Scientist: This site mixes greasy side chains with charged ones on a largely helical surface, so a binder has to cover hydrophobic groups without leaving the acids beside them short of partners. The target is an antitoxin Xre/MbcA/ParS-like toxin-binding domain-containing protein from Xanthomonadaceae, possibly just one domain of it.

Its sequence is: MTPQALERRVLALAAGIVADPEKIDAWYRSDPIAVLGGRTAQTLVAAGAGHEVVGFLLDVLRLERTS

The starting binder is a nanobody: QVQLQESGGGLVQAGGSLRLSCAASGQISRILFLGWFRQAPGKEREFVALISTVRGTRYYADSVQGRFTISRDNAETTVYLQMNSLKPEDTAVYYCAALEIPRGGLSPSTTYWGQGTQVTVSS

Here is the predicted structure of the unmutated complex.
Amino acid sequence: MTPQALERRVLALAAGIVADPEKIDAWYRSDPIAVLGGRTAQTLVAAGAGHEVVGFLLDVLRLERTS
Amino acid sequence: QVQLQESGGGLVQAGGSLRLSCAASGQISRILFLGWFRQAPGKEREFVALISTVRGTRYYADSVQGRFTISRDNAETTVYLQMNSLKPEDTAVYYCAALEIPRGGLSPSTTYWGQGTQVTVSS
């Protein structure tokens, strides 16, 4: 999967959780993900680790839907 | 409210092993992660290992990767930390943690803590 395809998937999953696109963009570029070494989603996707971000978001999304 | 009860700490020689346990109870429906943080004297509490309550994805701090293993018994809401190849720098109070995520959020916002269990690794 290309980095551009992973970025699109990450942003799409985040949109299933957060309604505000500006909050998604800020999170993607600026918020550290503690369990993923404190790196941002953007950094992880660029480094070839975008699948770790997808996995994190799938967990959050599933919890959102079942709770 | 979430209640957390740790056990299994102690004194061990460098290179040795310990297994920590934590039982979680209460309102756990919004808990995304269960696991362990630690605090050495004079230092800030730091992430050690977390396991997702959803799919069981395991996350480790770089300093413990390959030496520590987190696992979960879903039937009893208990998490375990197997600590192998222990080093003196692993000496700390180990805290069980439950990380709650708010609805519509992308990050945990509330952490529940256990009372802590002392791990001491002698050289």

Colleague: The structures and outcomes we are discussing are all computational predictions, with nothing measured. Residues are numbered sequentially along each chain, without any antibody numbering scheme. Each trial edits the best design so far, the incumbent, and is compared with it.

Scientist: Does G105S, in the binder's CDR3, improve complementarity with the target?

Colleague: No, predicted binding worsens, so the starting design stays. The glycine only grazes target I17 and V60, and serine adds faint contact with V18 and E64. Some contacts form elsewhere, but binder R30 loses its salt bridge to target E64 and its hydrogen bond to the L63 backbone, and binder I101 stops packing against target V60. Those losses may outweigh the gains.

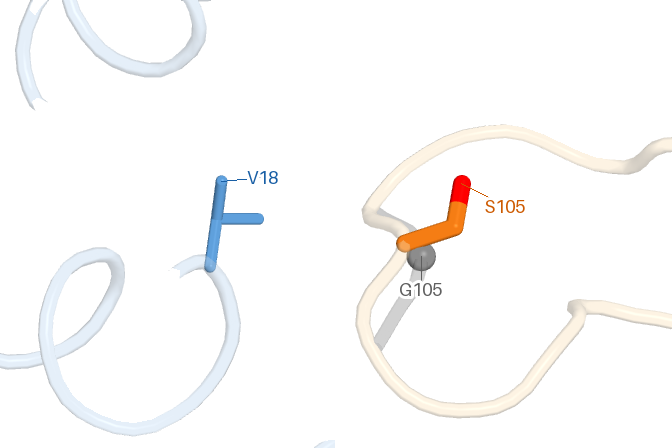
G105S is shown with target V18, with the old residue in gray, the new one in orange and the target in blue. The close-ups each come from a single predicted structure, whose polar contacts are dashed; only those that persist from model to model count as bonds in the text.

Scientist: With G104E, next door, does the binder become less sticky toward the target?

Colleague: No, it is predicted to become stickier, and G104E joins the incumbent. Both residues hydrogen-bond to target E64 through their backbone. The glutamate also puts a negative charge near that acid, which would normally be unfavorable, so the contacts don't explain the gain.

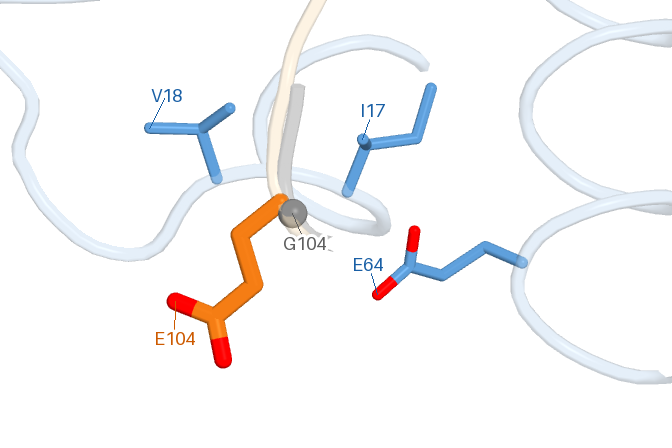
G104E is shown with target I17, V18 and E64.

Scientist: How does L32Y, in CDR1, fare compared with the incumbent?

Colleague: It fares far worse in the prediction, and leucine stays. Binder L32 rests against target F56, D59 and L63, along one face of a helix. The tyrosine cannot be placed reliably, so its contacts are unknown. A long, rigid ring may simply not fit there.

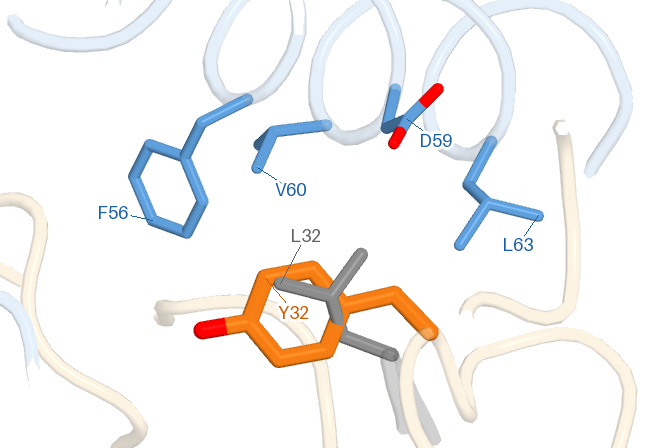
L32Y is shown with target F56, D59, V60 and L63.

Scientist: Would you expect F33W, also in CDR1, to loosen the binder's hold?

Colleague: Yes, the modelled hold loosens greatly, and the edit is dropped. Both rings lie against target V35 and F56, and binder R30 even gains packing with target L63. Nothing in those contacts accounts for the loss, though the larger indole may suit this hydrophobic patch less well.

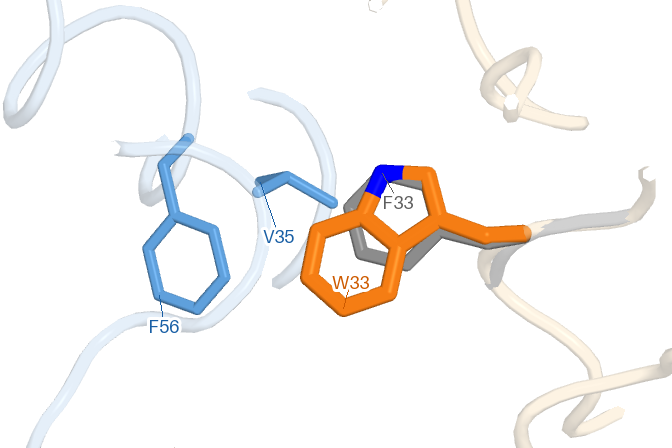
F33W is shown with target V35 and F56.

Scientist: Back in CDR3, does E104H represent an improvement in binding?

Colleague: No, it is a predicted regression, so glutamate stays. Histidine keeps the backbone hydrogen bond to target E64, adds a side-chain bond to it and removes the pairing of like charges. That all looks favorable, which leaves the result unexplained and cautions against judging an edit by its hydrogen bonds alone.

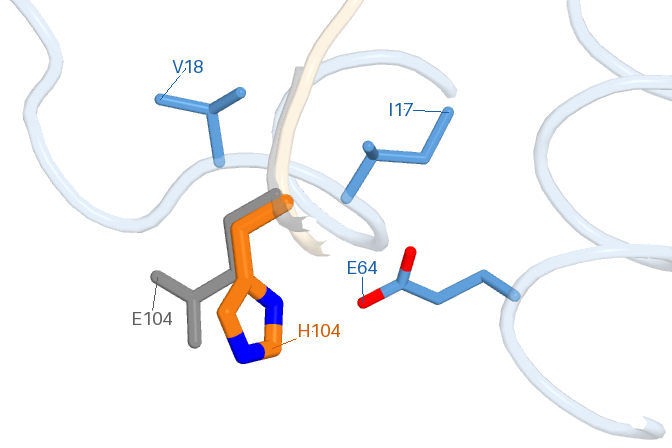
E104H is shown with target I17, V18 and E64.

Scientist: Does I31L, in CDR1, strengthen or weaken the complex?

Colleague: It weakens the computed complex sharply, and isoleucine stays. Either side chain only brushes target L63, so direct contact offers no explanation. Isoleucine branches closer to the backbone than leucine does, and that might matter for the shape of the loop.

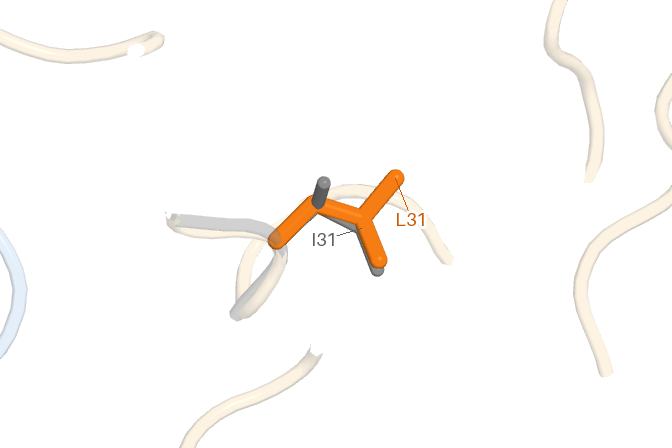
I31L is shown with no target residue near enough to be drawn.

Scientist: Does S52L, in CDR2, give a better match to the target?

Colleague: No, predicted binding becomes much worse, and serine is kept. Its small hydroxyl hydrogen-bonds to target D59, whereas the leucine has no dependable position in the model. A leucine side chain cannot make that bond, and it would plausibly crowd the carboxylate with nonpolar bulk.

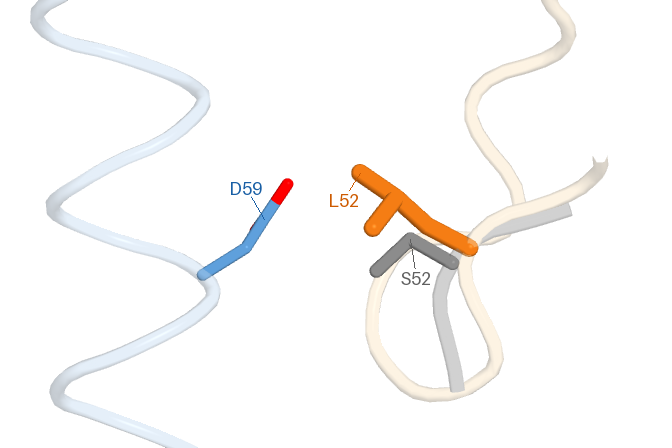
S52L is shown with target D59.

Scientist: With F33Y in CDR1, is the binder any less sticky?

Colleague: No, it is predicted to be about equally sticky, so the incumbent keeps phenylalanine. Tyrosine covers target V35 and F56 just as phenylalanine does. Taken with the tryptophan trial, this suggests that the patch accepts a six-membered ring, with or without a hydroxyl, more readily than a fused one.

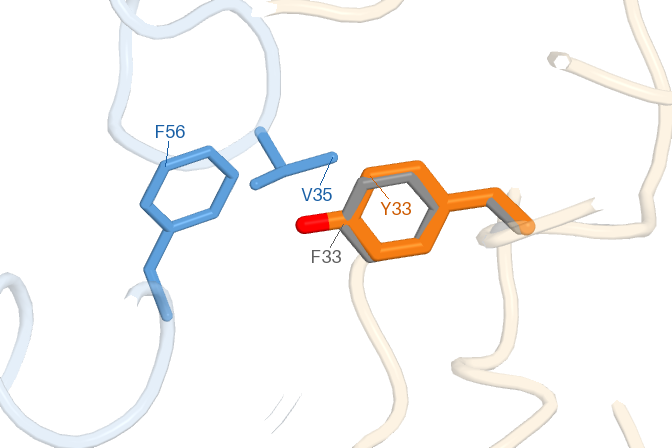
F33Y is shown with target V35 and F56.

Scientist: How does L50V, in CDR2, fare against the target?

Colleague: It fares better in the prediction, and the incumbent now carries L50V/G104E. Both side chains meet target V35. With valine, binder framework residue F47 also reaches V35, binder L32 packs against target V60, and binder R30 trades its hydrogen bond to the backbone of target L63 for packing there. Binder R55 loses its packing with target G55. The shorter side chain may let its neighbors settle closer.

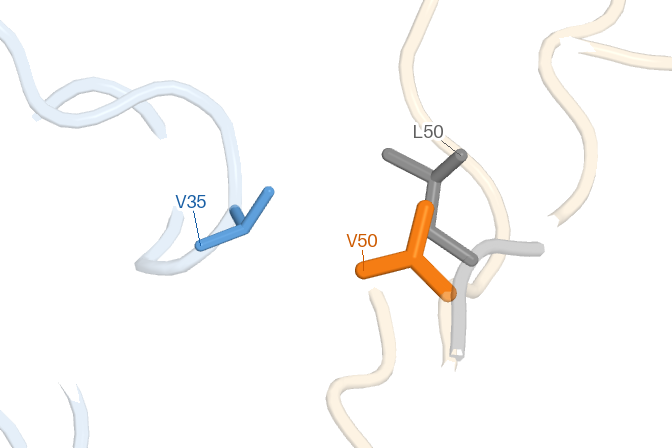
L50V is shown with target V35.

Scientist: On this new incumbent, would you expect F33W to loosen the hold?

Colleague: Yes, the predicted hold is again much looser, and phenylalanine stays. Tryptophan still meets target V35 and F56, but packing is lost between binder S52 and target D59, and between binder Y59 and target F56. A poor result on both backgrounds suggests that the indole itself is awkward here.

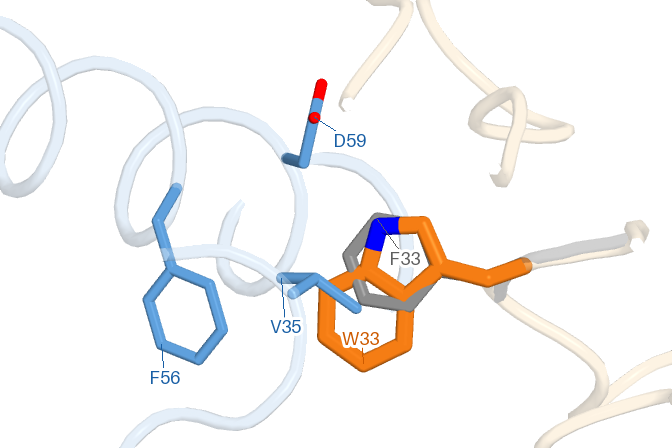
F33W is shown with target V35, F56 and D59.

Scientist: Is R30V, in CDR1, an improvement in binding?

Colleague: No, it is a large computed regression and is discarded. Binder R30 lies along target L63, forms a salt bridge with E64 and hydrogen-bonds to S67. Valine manages only a light touch on L63. Binder S107 gains a hydrogen bond to target D31, but binder R103 loses its bond to the target S67 backbone, and CDR2 loses some packing against target D59. Arginine's reach and charge probably both matter at this end of the helix.

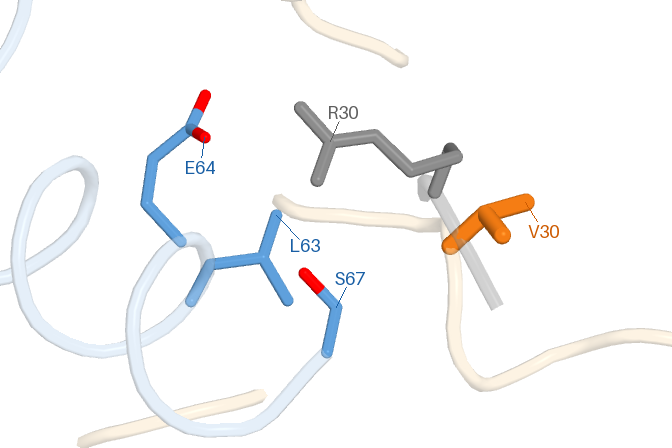
R30V is shown with target L63, E64 and S67.

Scientist: Does L32A, in the same loop, strengthen or weaken the complex?

Colleague: It does neither to any clear degree in the model, so leucine stays. Alanine gives up packing against target D59 and V60 and scarcely reaches L63. Meanwhile binder F33 exchanges contact with target V35 for D59, and binder Y59 gains a hydrogen bond to the target F56 backbone. Those adjustments may compensate for the missing bulk.

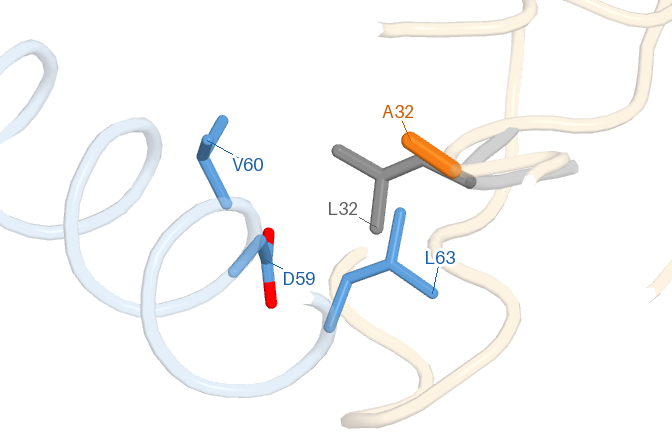
L32A is shown with target D59, V60 and L63.

Scientist: Does Y59A, in CDR2, improve complementarity at the interface?

Colleague: No, predicted binding falls steeply, and tyrosine is retained. Binder Y59 covers target V35, L36 and F56 while hydrogen-bonding to target D59, so it serves both the greasy and the acidic parts of the site. The alanine has no trustworthy placement, but a methyl group is unlikely to do either job.

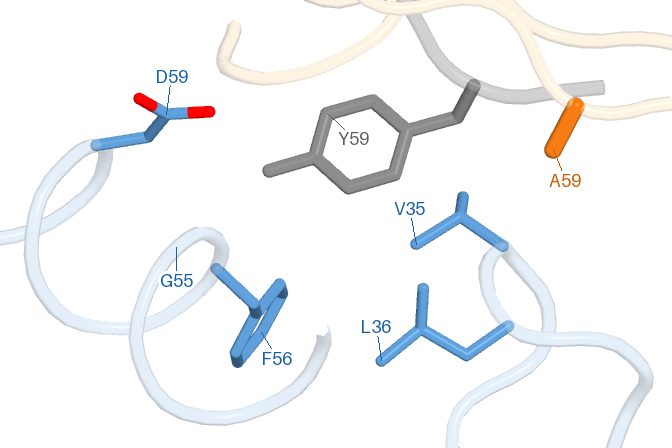
Y59A is shown with target V35, L36, G55, F56 and D59.

Scientist: With R55I, also in CDR2, does the binder become less sticky?

Colleague: Yes, it is predicted to be less sticky, and arginine stays. Binder R55 forms a salt bridge with target D59, hydrogen-bonds to the G55 backbone and stretches across L58, D59 and R62. Isoleucine keeps only the packing with D59 and R62, while binder S52 and V54 lose theirs with target D59. The cost could come from polar bonds, packing or both.

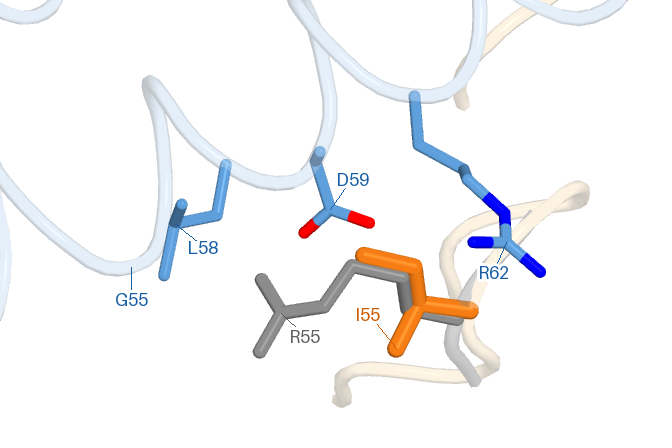
R55I is shown with target G55, L58, D59 and R62.

Scientist: And how does R55M compare with the incumbent?

Colleague: It fares about equally in the prediction, so the incumbent is unchanged. Methionine also lacks the salt bridge and hydrogen bond, yet it still spans target L58, D59 and R62, and binder V54 keeps its packing with target D59. Set beside isoleucine, it suggests that a long, flexible chain matters more here than a positive charge.

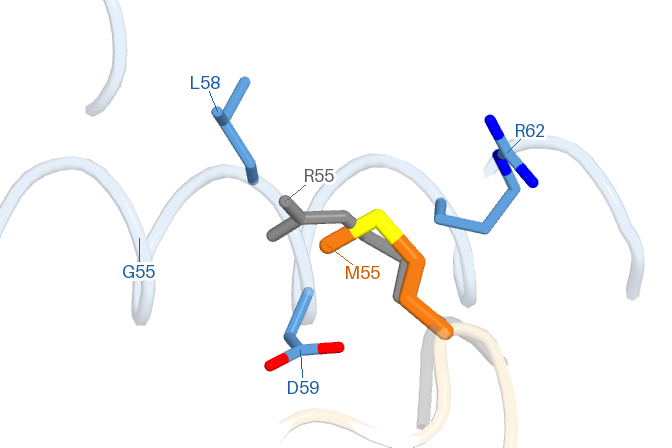
R55M is shown with target G55, L58, D59 and R62.

Scientist: Would you expect L32W, in CDR1, to loosen the binder's grip?

Colleague: Yes, the computed grip loosens greatly, and leucine stays. It sits against target D59, V60 and L63, whereas the model cannot settle on a position for tryptophan. With alanine tolerated and both tyrosine and tryptophan costly, the likely constraint is limited room against the helix.

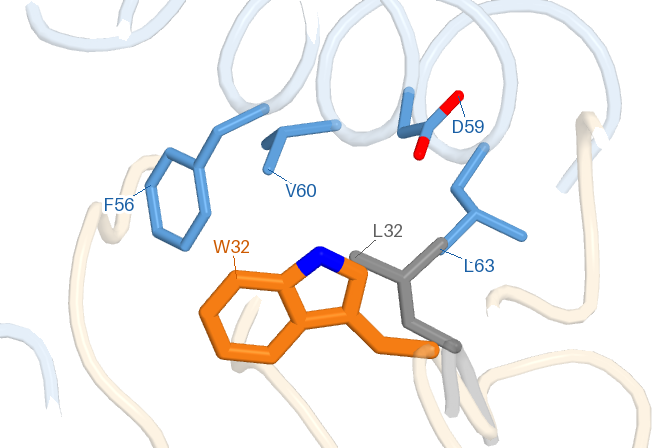
L32W is shown with target F56, D59, V60 and L63.

Scientist: Does G105S in CDR3 improve binding now that L50V/G104E is in place?

Colleague: No, predicted binding is neither clearly better nor worse, and glycine stays. Both residues skim target I17, V60 and E64, and serine also brushes V18. This time no contacts are lost elsewhere, which may be why the earlier penalty disappears. The effect of an edit can depend on its background.

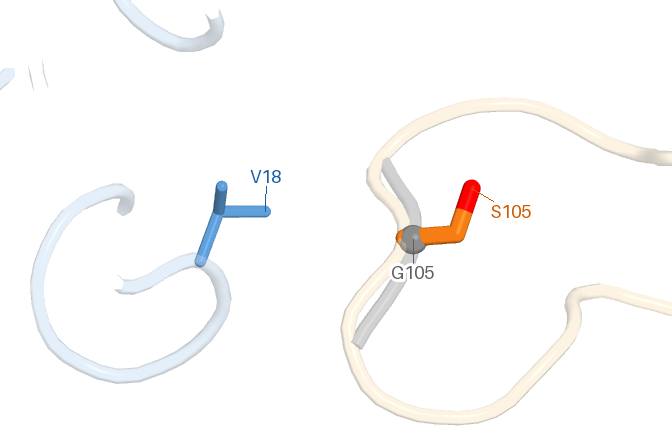
G105S is shown with target V18.

Scientist: Does R30H, in CDR1, strengthen or weaken the complex?

Colleague: It weakens the modelled complex, so arginine stays. Histidine only grazes target L63 and S67, without arginine's hydrogen bond to S67 or salt bridge to E64. Binder R103 also loses its bond to the target S67 backbone, as it does with R30V. A shorter, mostly neutral side chain seems inadequate here even when it is polar.

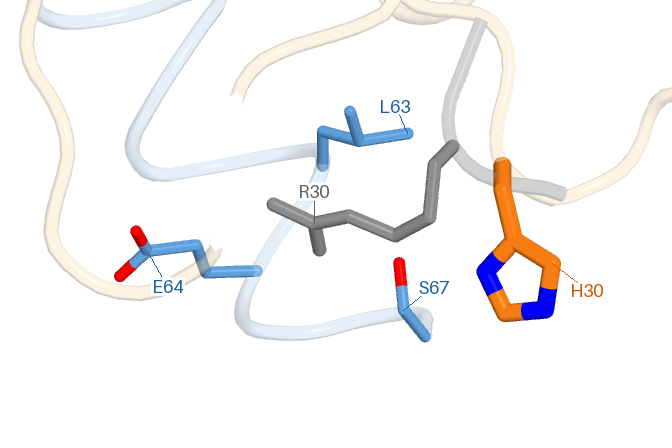
R30H is shown with target L63, E64 and S67.

Scientist: Does I101Y, in CDR3, improve the fit with the target?

Colleague: Yes, predicted binding improves, and I101Y joins the incumbent. Isoleucine hardly reaches target V60 and L63, whereas tyrosine packs against F56 and V60. Binder F33 also gains contact with target D59. The ring probably fills space over the hydrophobic face of the helix that isoleucine leaves open.

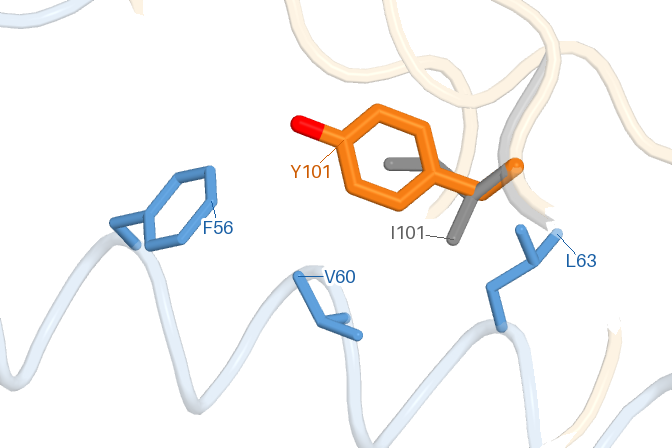
I101Y is shown with target F56, V60 and L63.

Scientist: Which design comes out best overall?

Colleague: The one carrying L50V/I101Y/G104E. It is predicted to bind far better than the starting nanobody, and its interface is modelled with confidence.

Its sequence is: QVQLQESGGGLVQAGGSLRLSCAASGQISRILFLGWFRQAPGKEREFVAVISTVRGTRYYADSVQGRFTISRDNAETTVYLQMNSLKPEDTAVYYCAALEYPREGLSPSTTYWGQGTQVTVSS

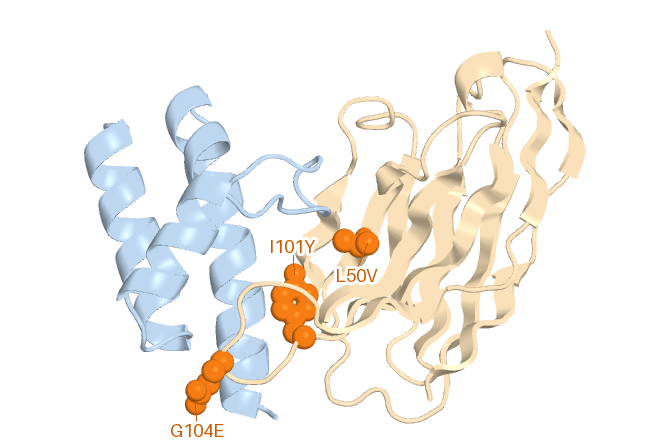
The whole final complex is shown with the target in pale blue, the binder in pale orange and the side chains of L50V/I101Y/G104E as orange spheres.

Scientist: So what does this target want from a binder?

Colleague: The predictions favor aromatic cover for the hydrophobic surface formed by target V35, L36, F56 and V60. On the binder, that means phenylalanine or tyrosine at 33 and tyrosine at 59 and 101, with a compact valine at 50. They also favor polar partners for the acids: binder S52 and Y59 for target D59, and a long, positive R30 for target E64.

Binder position 55 seems to need length, from arginine or methionine. Glutamate at 104 and isoleucine at 31 are preferred for reasons the contacts don't reveal. Binder V54 lies against the target helix and binder L106 against target I17, V18 and W27, but no trial tests either.

The changes to avoid in the binder, according to the predictions, are large aromatics at 32, tryptophan at 33, leucine at 31 or 52, isoleucine at 55, and shorter side chains at 30 or 59. Added bulk is favored at 101, where the incumbent's side chain falls short of the target, and disfavored at 32, where leucine already meets it.